# Shaping a minibinder against a DUF1232 domain

A tyrosine stands on a helix of the target, with lysine and arginine side chains to one side and a largely nonpolar stretch running into a loop on the other. The target is a DUF1232 domain-containing protein from Alcaligenaceae, and the binder is a 72-residue, three-helix miniprotein.

Target sequence: MFSRNKSKVNNEASDTEYANSFKKIGSRLGKPLLEKGLTLYYALRSPKTPKWAKRVIYGALAYLFLPIDAIPDLLPGVGFTDDLSVVAGALVTIAAYITPEIKQKARDSMFKWFPKYKD

Starting binder: SEDEIIKILFKALDSGSSPEAIREVIRKTEDLIRRYRDGGGDPEDIEILEVMLDIFREKLRIREREAARAAQ

This is the structural model for those sequences.
């Protein structure tokens, strides 16, 4: 039982698995929301991101991730409009920590899973 | 630890939208807050969990209101 000796490897594998969980909801979110959500996720995993910024990111992702699947029944666009506003607000709040590398990771993941979003 | 906080976040992603599923995410979040408070966990981690908990509770209230309307 040597899985503990792979803690660094497990963290990077877990990071990849968590990013892949976005794939499950990616078509439901749509391109703008998926890209912004992934940007927040990769910022969360960056060692340069301070704890106060992580608090903002966790709040935005908690809002996005708990599905209230009355989406069409609430009002057209209301749930997704709220999600996009929350996620965009979080990105503005922590903009200093959103590097080109983080943005590229988000785009790479999105295009890998959903090639039709590639423009 | 951060691993535990992320697990709650992705449990929320994987959970269903029923009030029961949302309550389970809330319960796990509350349990982790309690353990961190009792064990001297990082206060900033507790603040993160409290923000997440507030959001999960708001979503539960929305879902419960919809369930109550559907029962009428």
């Amino acid at each position: 039982m040597f899985s503990r000796n792979k803690s660094k490897v497990n963290n990077e594998a877990s990071d990849t698995e968590y990013a892949n969980s976005f794939k499950k909801i990616g078509s439901r979110l749509g391109k703008p929301l998926l890209e912004k959500g992934l940007t927040l996720y990769y910022a969360l995993r960056s060692p340069k991101t301070p704890k106060w910024a992580k608090r903002v990111i966790y709040g935005a992702l908690a809002y996005l991730f708990l599905p209230i699947d009355a989406i069409p029944d609430l009002l057209p666009g209301v749930g997704f409009t709220d999600d996009l506003s929350v996620v965009a607000g979080a990105l503005v709040t922590i903009a200093a920590y959103i590097t080109p590398e983080i943005k590229q990771k988000a785009r790479d993941s999105m295009f890998k899973w959903f090639p039709k979003y590639k423009d | 630890s951060e691993d535990e906080i992320i697990k709650i976040l992705f449990k929320a992603l994987d959970s269903g939208s029923s009030p029961e599923a949302i309550r389970e995410v809330i319960r796990k979040t509350e349990d982790l807050i309690r353990r961190y408070r009792d064990g001297g966990g990082d206060p900033e981690d507790i603040e993160i969990l409290e923000v997440m908990l507030d959001i999960f509770r708001e979503k539960l209230r929305i879902r419960e209101r919809e369930a109550a309307r559907a029962a009428q």

All structures and binding outcomes here are predictions from modeled interfaces, not measurements. Each trial alters the reference, meaning the best design so far, and every change is to the binder.

## Trial 1: p.Met52Tyr

Variant p.Met52Tyr is predicted to lower affinity sharply. Met52, on helix 3, rests against target Tyr58, the tyrosine described above, and Ala62. The variant has no reliable placement on the target, so its contacts are unknown. A rigid ring may not fit where flexible methionine does.

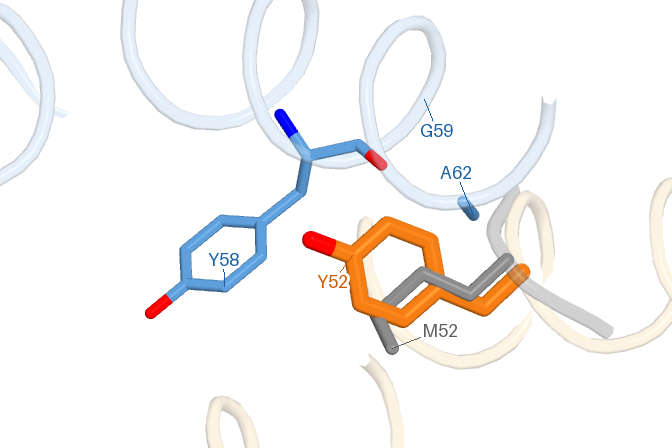
Change p.Met52Tyr, overlaid on the reference pose near target Tyr58, Gly59 and Ala62, with the old side chain gray, the new one orange and target residues blue. Here and below, any dashes link polar atoms that lie close in one sampled model; only those that persist from model to model count as bonds in the text.

## Trial 2: p.Lys59Phe

What p.Lys59Phe produces is much weaker predicted binding. Lys59, on helix 3, lies along target Tyr63, Leu66 and Ile68 and hydrogen-bonds to the backbone of Tyr63 and Leu66. Phenylalanine's side chain cannot donate those bonds, which may explain why the complex becomes uncertain.

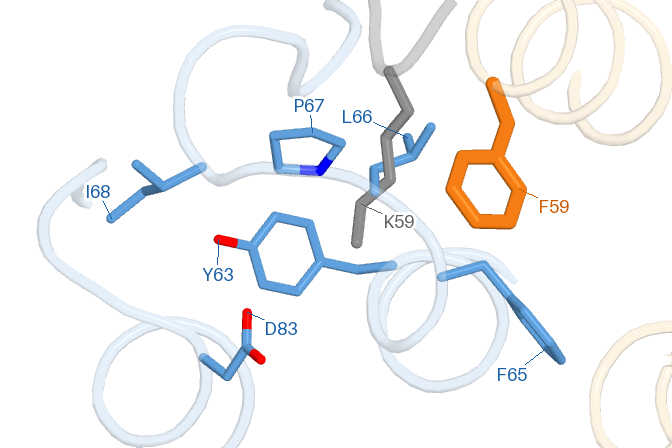
Change p.Lys59Phe near target Tyr63, Leu66 and Ile68.

## Trial 3: p.Lys59Leu

The binder bearing p.Lys59Leu falls far short of the reference in predicted binding, again without a dependable pose. Leucine is smaller than phenylalanine, so ring bulk cannot explain both results. Both lack lysine's amino group, suggesting that nonpolar packing alone is insufficient here.

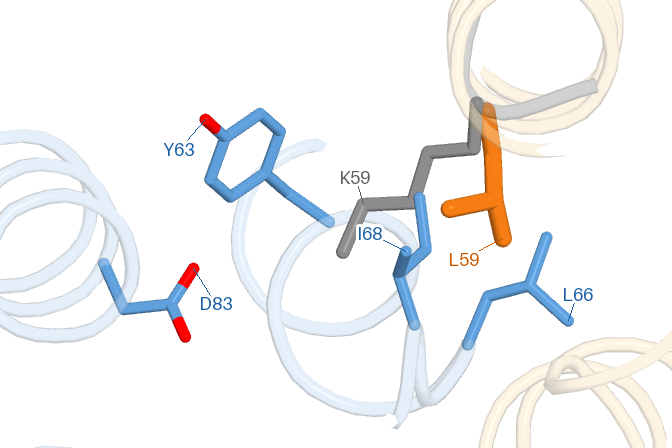
Change p.Lys59Leu, overlaid on the reference pose near target Tyr63, Leu66 and Ile68.

## Trial 4: p.Phe56Glu

In the modeled complex, p.Phe56Glu binds far less favorably than the reference. Phe56, on helix 3, covers target Ala62 and Leu66. No clear binding mode emerges with glutamate, plausibly because it removes a broad nonpolar surface and brings a charge to side chains that cannot compensate for it.

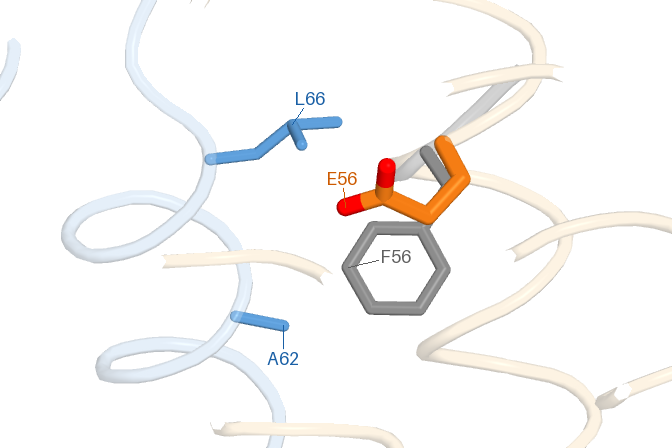
Change p.Phe56Glu, overlaid on the reference pose near target Ala62 and Leu66.

## Trial 5: p.Leu9Met, p.Leu13Glu, p.Asp42Arg and p.Glu47Asn

Against the reference, p.Leu9Met, p.Leu13Glu, p.Asp42Arg and p.Glu47Asn together are computed to bind far worse. On helix 1, Leu9 meets target Tyr58, Leu61, Ala62 and Phe65, while Leu13 meets Ser21, Ile25 and Phe65. Binder Asp42, in a loop, and Glu47, on helix 3, form salt bridges with target Lys51 and Arg55, respectively.

The variant cannot be placed with confidence. It adds charge to a nonpolar patch and removes acids facing basic residues, but no single change can be blamed.

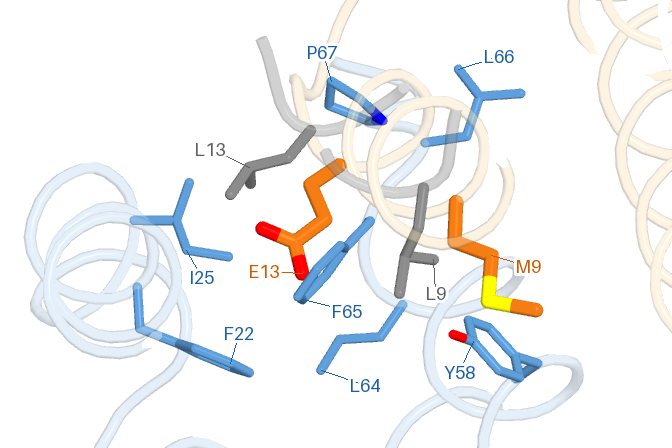
Changes p.Leu9Met and p.Leu13Glu, overlaid on the reference pose near target Ile25, Tyr58 and Phe65.

## Trial 6: p.Leu9Phe

Variant p.Leu9Phe is predicted to reduce affinity greatly, and its pose is unresolved. Phenylalanine keeps the position nonpolar, so the likely difficulty is shape: the space bounded by target Tyr58, Leu61, Ala62 and Phe65 may suit a branched leucine better than a larger, flat ring.

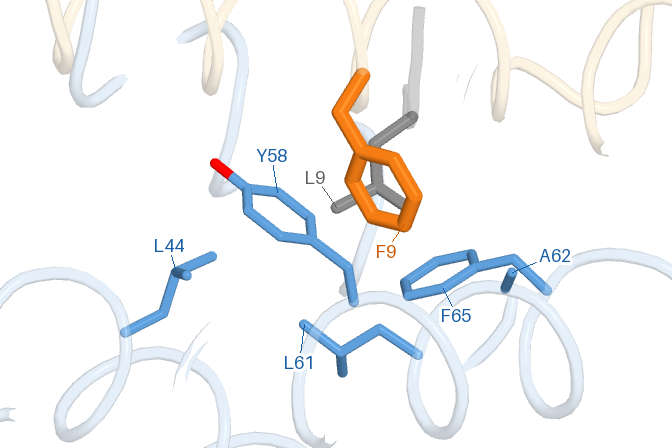
Change p.Leu9Phe near target Tyr58, Leu61, Ala62 and Phe65.

## Trial 7: p.Ile55Val

The result of p.Ile55Val is tighter predicted binding. Ile55, on helix 3, touches target Gly59, Ala62 and Tyr63. Valine, one carbon smaller, keeps Ala62 and Tyr63 but no longer reaches Gly59. Glycine leaves the target's backbone exposed, and the shorter side chain may relieve crowding against it. This variant becomes the reference.

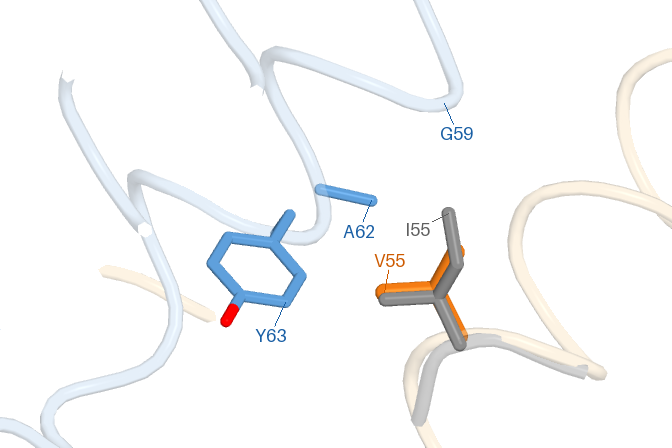
Change p.Ile55Val near target Gly59, Ala62 and Tyr63.

## Trial 8: p.Leu13Ala

The binder bearing p.Leu13Ala outperforms the reference in predicted binding. Alanine retains leucine's contacts with target Ile25 and Phe65 and gives up Ser21. A methyl group seems sufficient here, perhaps letting helix 1 settle more comfortably, and alanine also favors helix formation. The change joins Val55 in the reference.

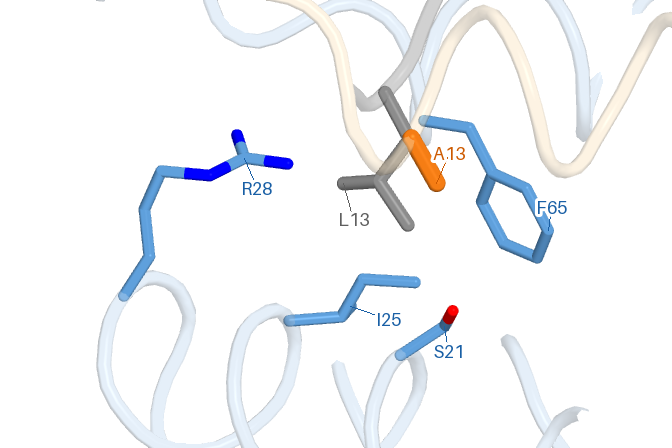
Change p.Leu13Ala near target Ser21, Ile25 and Phe65.

## Trial 9: p.Asp3Thr, p.Phe10Trp, p.Glu44Tyr and p.Ile62Met

With p.Asp3Thr, p.Phe10Trp, p.Glu44Tyr and p.Ile62Met, the modeled binder associates far less favorably. Phe10, on helix 1, nestles among target Tyr18, Ser21, Phe22, Tyr41 and Phe65. Tryptophan keeps only Tyr18 of these and lies instead toward target Ser14 and Glu17. Binder Asp42 and Asp45 lose their salt bridges to target Lys51, and binder Ile6 leaves target Arg45.

On helix 3, Tyr44 adds a hydrogen bond to the backbone of target Lys51, and Met62 reaches target Ile68. Position 3 stays out of contact. Leaving the aromatic cluster probably costs more than these gains repay, although the changes are not separated.

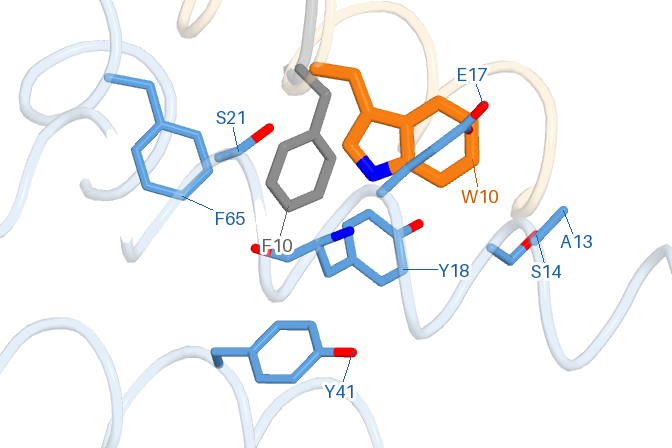
Change p.Phe10Trp near target Ser14, Glu17, Tyr18, Tyr41 and Phe65.

## Trial 10: p.Met52Thr

Compared with the reference, p.Met52Thr is computed to bind much worse and has no trustworthy pose. Threonine is short, polar and a poor helix former. Since the larger tyrosine also fares badly, target Tyr58 and Ala62 appear to favor methionine's combination of reach, flexibility and nonpolar character.

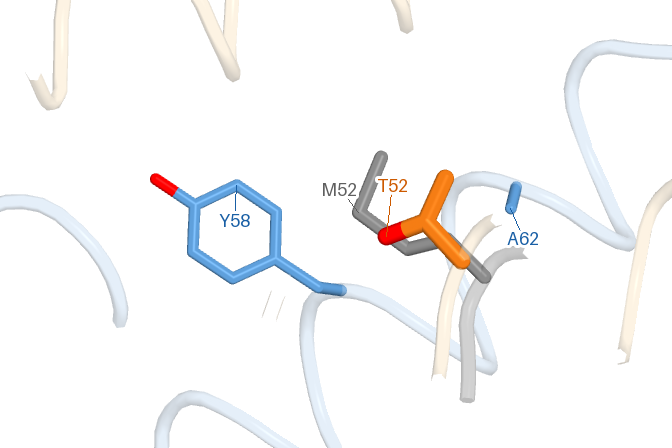
Change p.Met52Thr near target Tyr58 and Ala62.

## Trial 11: p.Asp14Lys, p.Ser15Ala, p.Arg65Ala and p.Arg69Ala

The variant combining p.Asp14Lys, p.Ser15Ala, p.Arg65Ala and p.Arg69Ala is predicted to lower affinity substantially. Asp14, on helix 1, hydrogen-bonds to target Ser21 and pairs with Lys24. Lysine loses both interactions and merely grazes the like-charged Lys24. Loop position 15 touches the target only lightly either way, and positions 65 and 69 on helix 3 make no lasting contact.

Binder Phe10 also trades target Phe22 and Tyr41 for Glu17, while binder Ile6 loses target Arg45. The charge reversal is a plausible cause, but it is not tested alone.

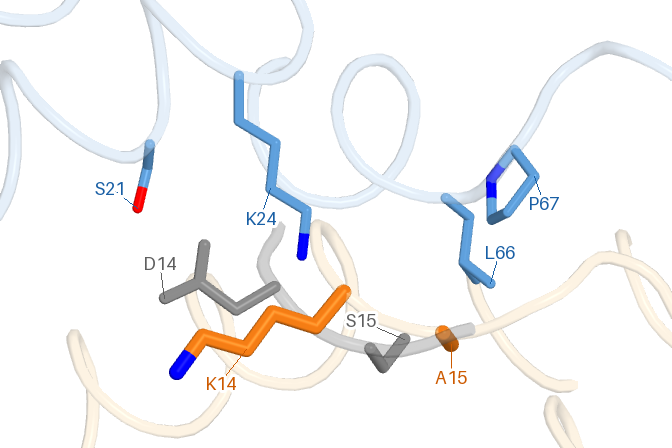
Changes p.Asp14Lys and p.Ser15Ala near target Ser21, Lys24, Leu66 and Pro67.

## Trial 12: p.Glu2Asp, p.Asp3Glu, p.Glu58Gln and p.Glu66Gln

Together, p.Glu2Asp, p.Asp3Glu, p.Glu58Gln and p.Glu66Gln produce tighter predicted binding. At the start of helix 1, Asp2 preserves the salt bridge to target Lys54, and the longer Glu3 gains one with target Arg45. On helix 3, Gln58 remains out of contact, while Gln66 now brushes target Ile68, Asp69, Ala70 and Pro72.

The new salt bridge may help, as may removing a negative charge near target Asp69, but their contributions cannot be separated. All four changes enter the reference.

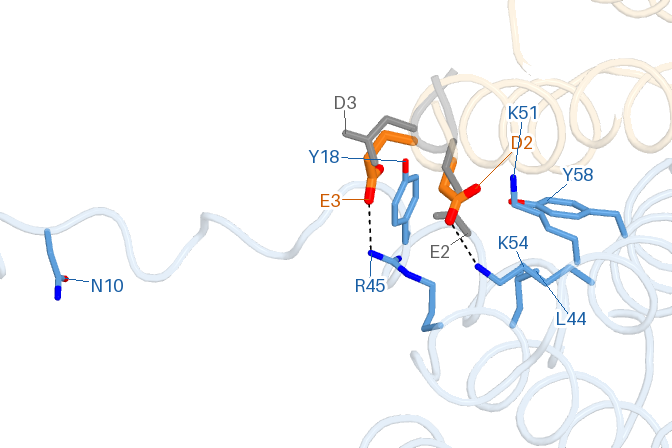
Changes p.Glu2Asp and p.Asp3Glu near target Arg45 and Lys54.

## Trial 13: p.Arg69Ile

The binder bearing p.Arg69Ile is predicted to perform about like the reference. Arg69, near the end of helix 3, only skims target Leu74, and isoleucine makes no persistent contact. So marginal an interaction probably contributes little, and the reference keeps arginine.

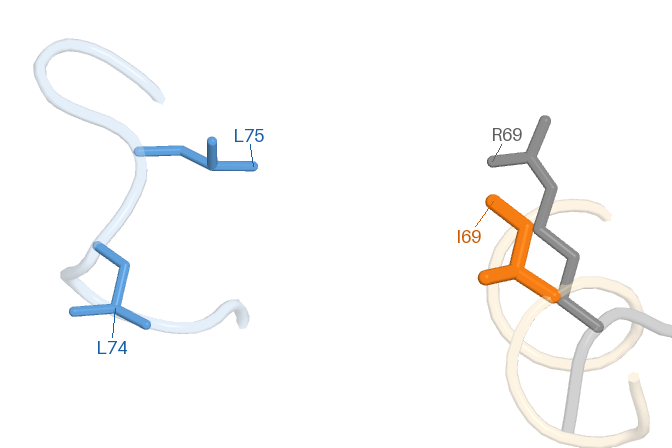
Change p.Arg69Ile near target Leu74 and Leu75.

## Trial 14: p.Glu47Lys

In the modeled complex, p.Glu47Lys binds far less favorably. The salt bridge to target Arg55 disappears, lysine finds no stable partner, and the binder shifts. Its Asp42 and Glu44 move from target Lys51 to Arg55, which its Asp45 also engages, and Ile22 on helix 2 loses target Leu66. The acid at position 47 therefore seems to help align the whole binder.

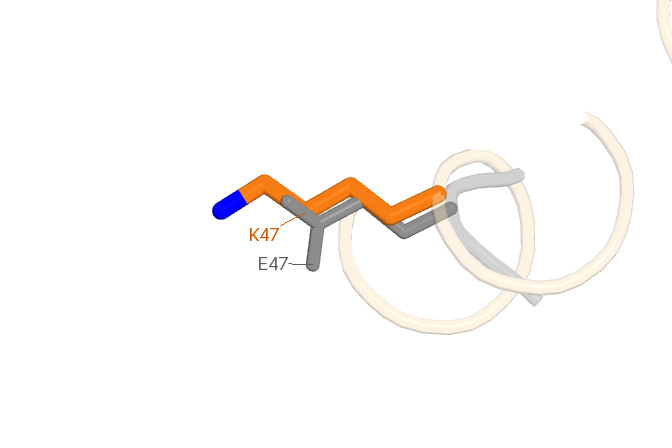
Change p.Glu47Lys, with the earlier binder overlaid on the new pose and no target residue close enough to draw.

## Trial 15: p.Asp2Leu, p.Phe10Met, p.Ala12Trp and p.Ala13Val

Against the reference, p.Asp2Leu, p.Phe10Met, p.Ala12Trp and p.Ala13Val together are computed to bind far worse, with no credible pose. All lie on helix 1. They remove the acid facing target Lys54 and the ring in the aromatic cluster, and they enlarge the alanines facing target Leu66 (position 12) and Ile25 and Phe65 (position 13). Lost interactions, crowding or both could be responsible.

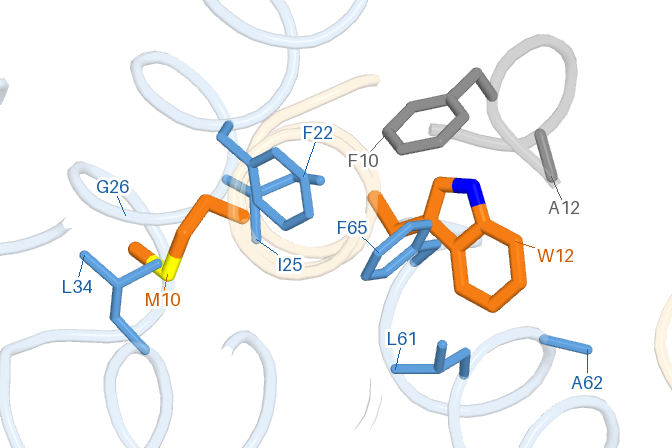
Changes p.Phe10Met and p.Ala12Trp, overlaid on the reference pose near target Phe22, Ile25 and Phe65.

## Trial 16: p.Leu9Lys

Variant p.Leu9Lys is predicted to weaken affinity severely, leaving its placement uncertain. In leucine's position, lysine would bury a charge among target Tyr58, Leu61, Ala62 and Phe65. Taken with the phenylalanine result, this suggests that the site requires both nonpolar chemistry and a close match in shape.

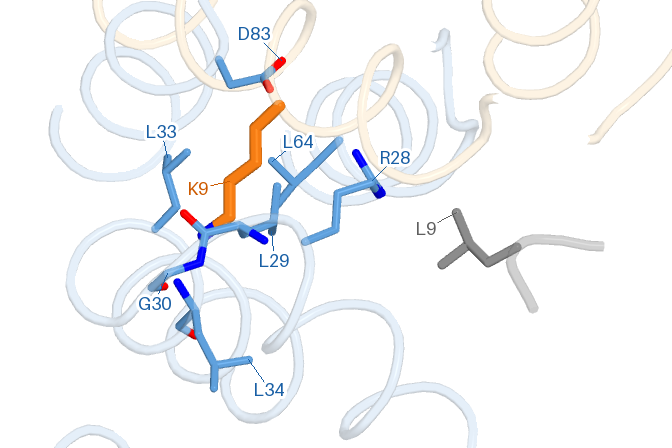
Change p.Leu9Lys, overlaid on the reference pose, with target Leu29, Leu33, Leu34 and Leu64 among the residues drawn.

## Trial 17: p.Gln66Leu

What p.Gln66Leu produces is essentially unaltered predicted binding. Leucine exchanges glutamine's glancing contacts along the target loop for packing against target Ile71 and Leu74. The pairing is chemically sensible, and the contacts do not explain why it brings no gain. Glutamine stays.

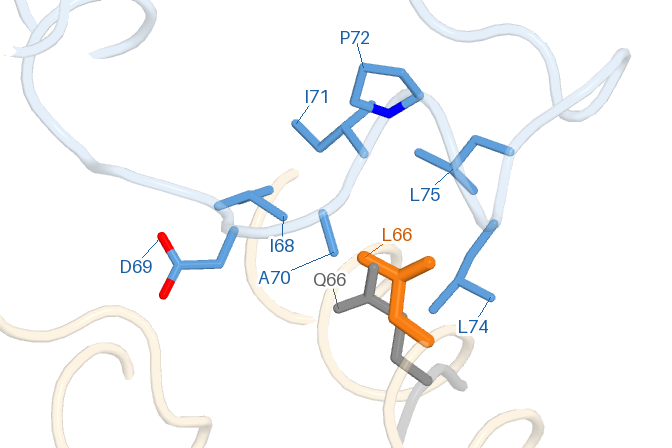
Change p.Gln66Leu near target Ile68, Ile71, Pro72 and Leu74.

## Trial 18: p.Glu44Ile

The binder bearing p.Glu44Ile underperforms the reference in predicted binding. Both side chains lie against target Lys51, so the contacts alone do not explain the loss. Glutamate may offer electrostatic attraction even without a salt bridge, and it is better suited to the start of a helix. The reference is unchanged.

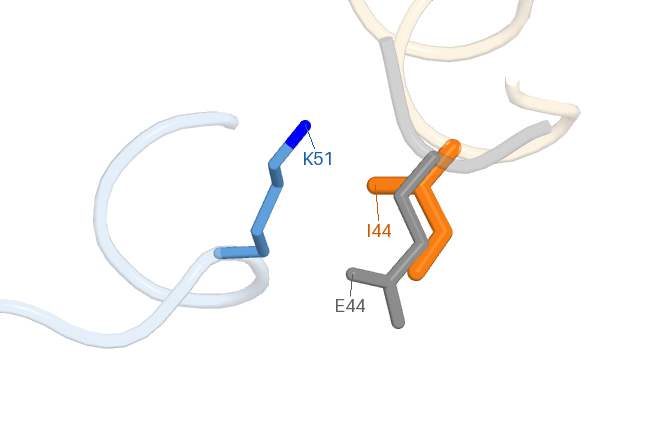
Change p.Glu44Ile near target Lys51.

## The resulting design

The best design is the reference established in trial 12, carrying p.Glu2Asp, p.Asp3Glu, p.Leu13Ala, p.Ile55Val, p.Glu58Gln and p.Glu66Gln. It is predicted to bind far better than the starting binder, and its interface is modeled with confidence.

Final binder: SDEEIIKILFKAADSGSSPEAIREVIRKTEDLIRRYRDGGGDPEDIEILEVMLDVFRQKLRIRERQAARAAQ

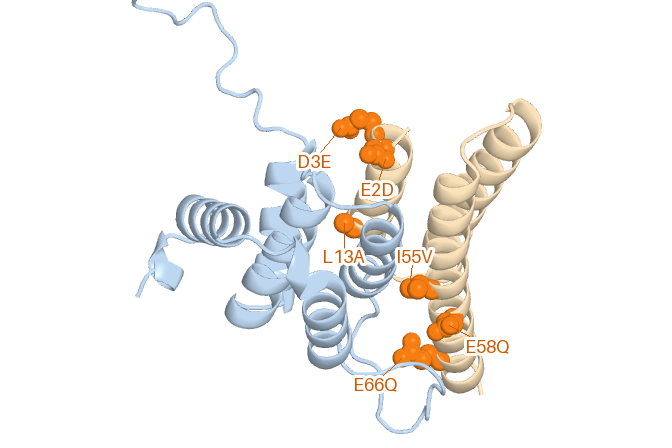
The final complex, with the target pale blue, the binder pale orange and the side chains that differ from the start as orange spheres.

## What the target asks of a binder

The predictions favor a closely fitted nonpolar center on helices 1 and 3. Binder Leu9, Met52 and Phe56 cover the target surface around Tyr58, Ala62, Phe65 and Leu66, and every replacement tried for them is strongly disfavored. Binder Phe10 suits the aromatic cluster of target Tyr18, Phe22, Tyr41 and Phe65, though its replacements are tested only alongside other changes. Smaller side chains are preferred at positions 13 and 55, alanine and valine respectively. Position 59 favors lysine, which both packs and hydrogen-bonds to the target backbone.

Around this center, the models favor acids facing the target's basic residues: binder Asp2 at Lys54, Glu3 at Arg45, Asp42, Glu44 and Asp45 at Lys51, and Glu47 at Arg55. Only Glu44 and Glu47 are tested individually. The predictions argue against extra bulk or buried charge in the center, against removing or reversing these acids, and against a purely nonpolar residue at position 59. Nonpolar replacements at positions 66 and 69 bring no predicted gain.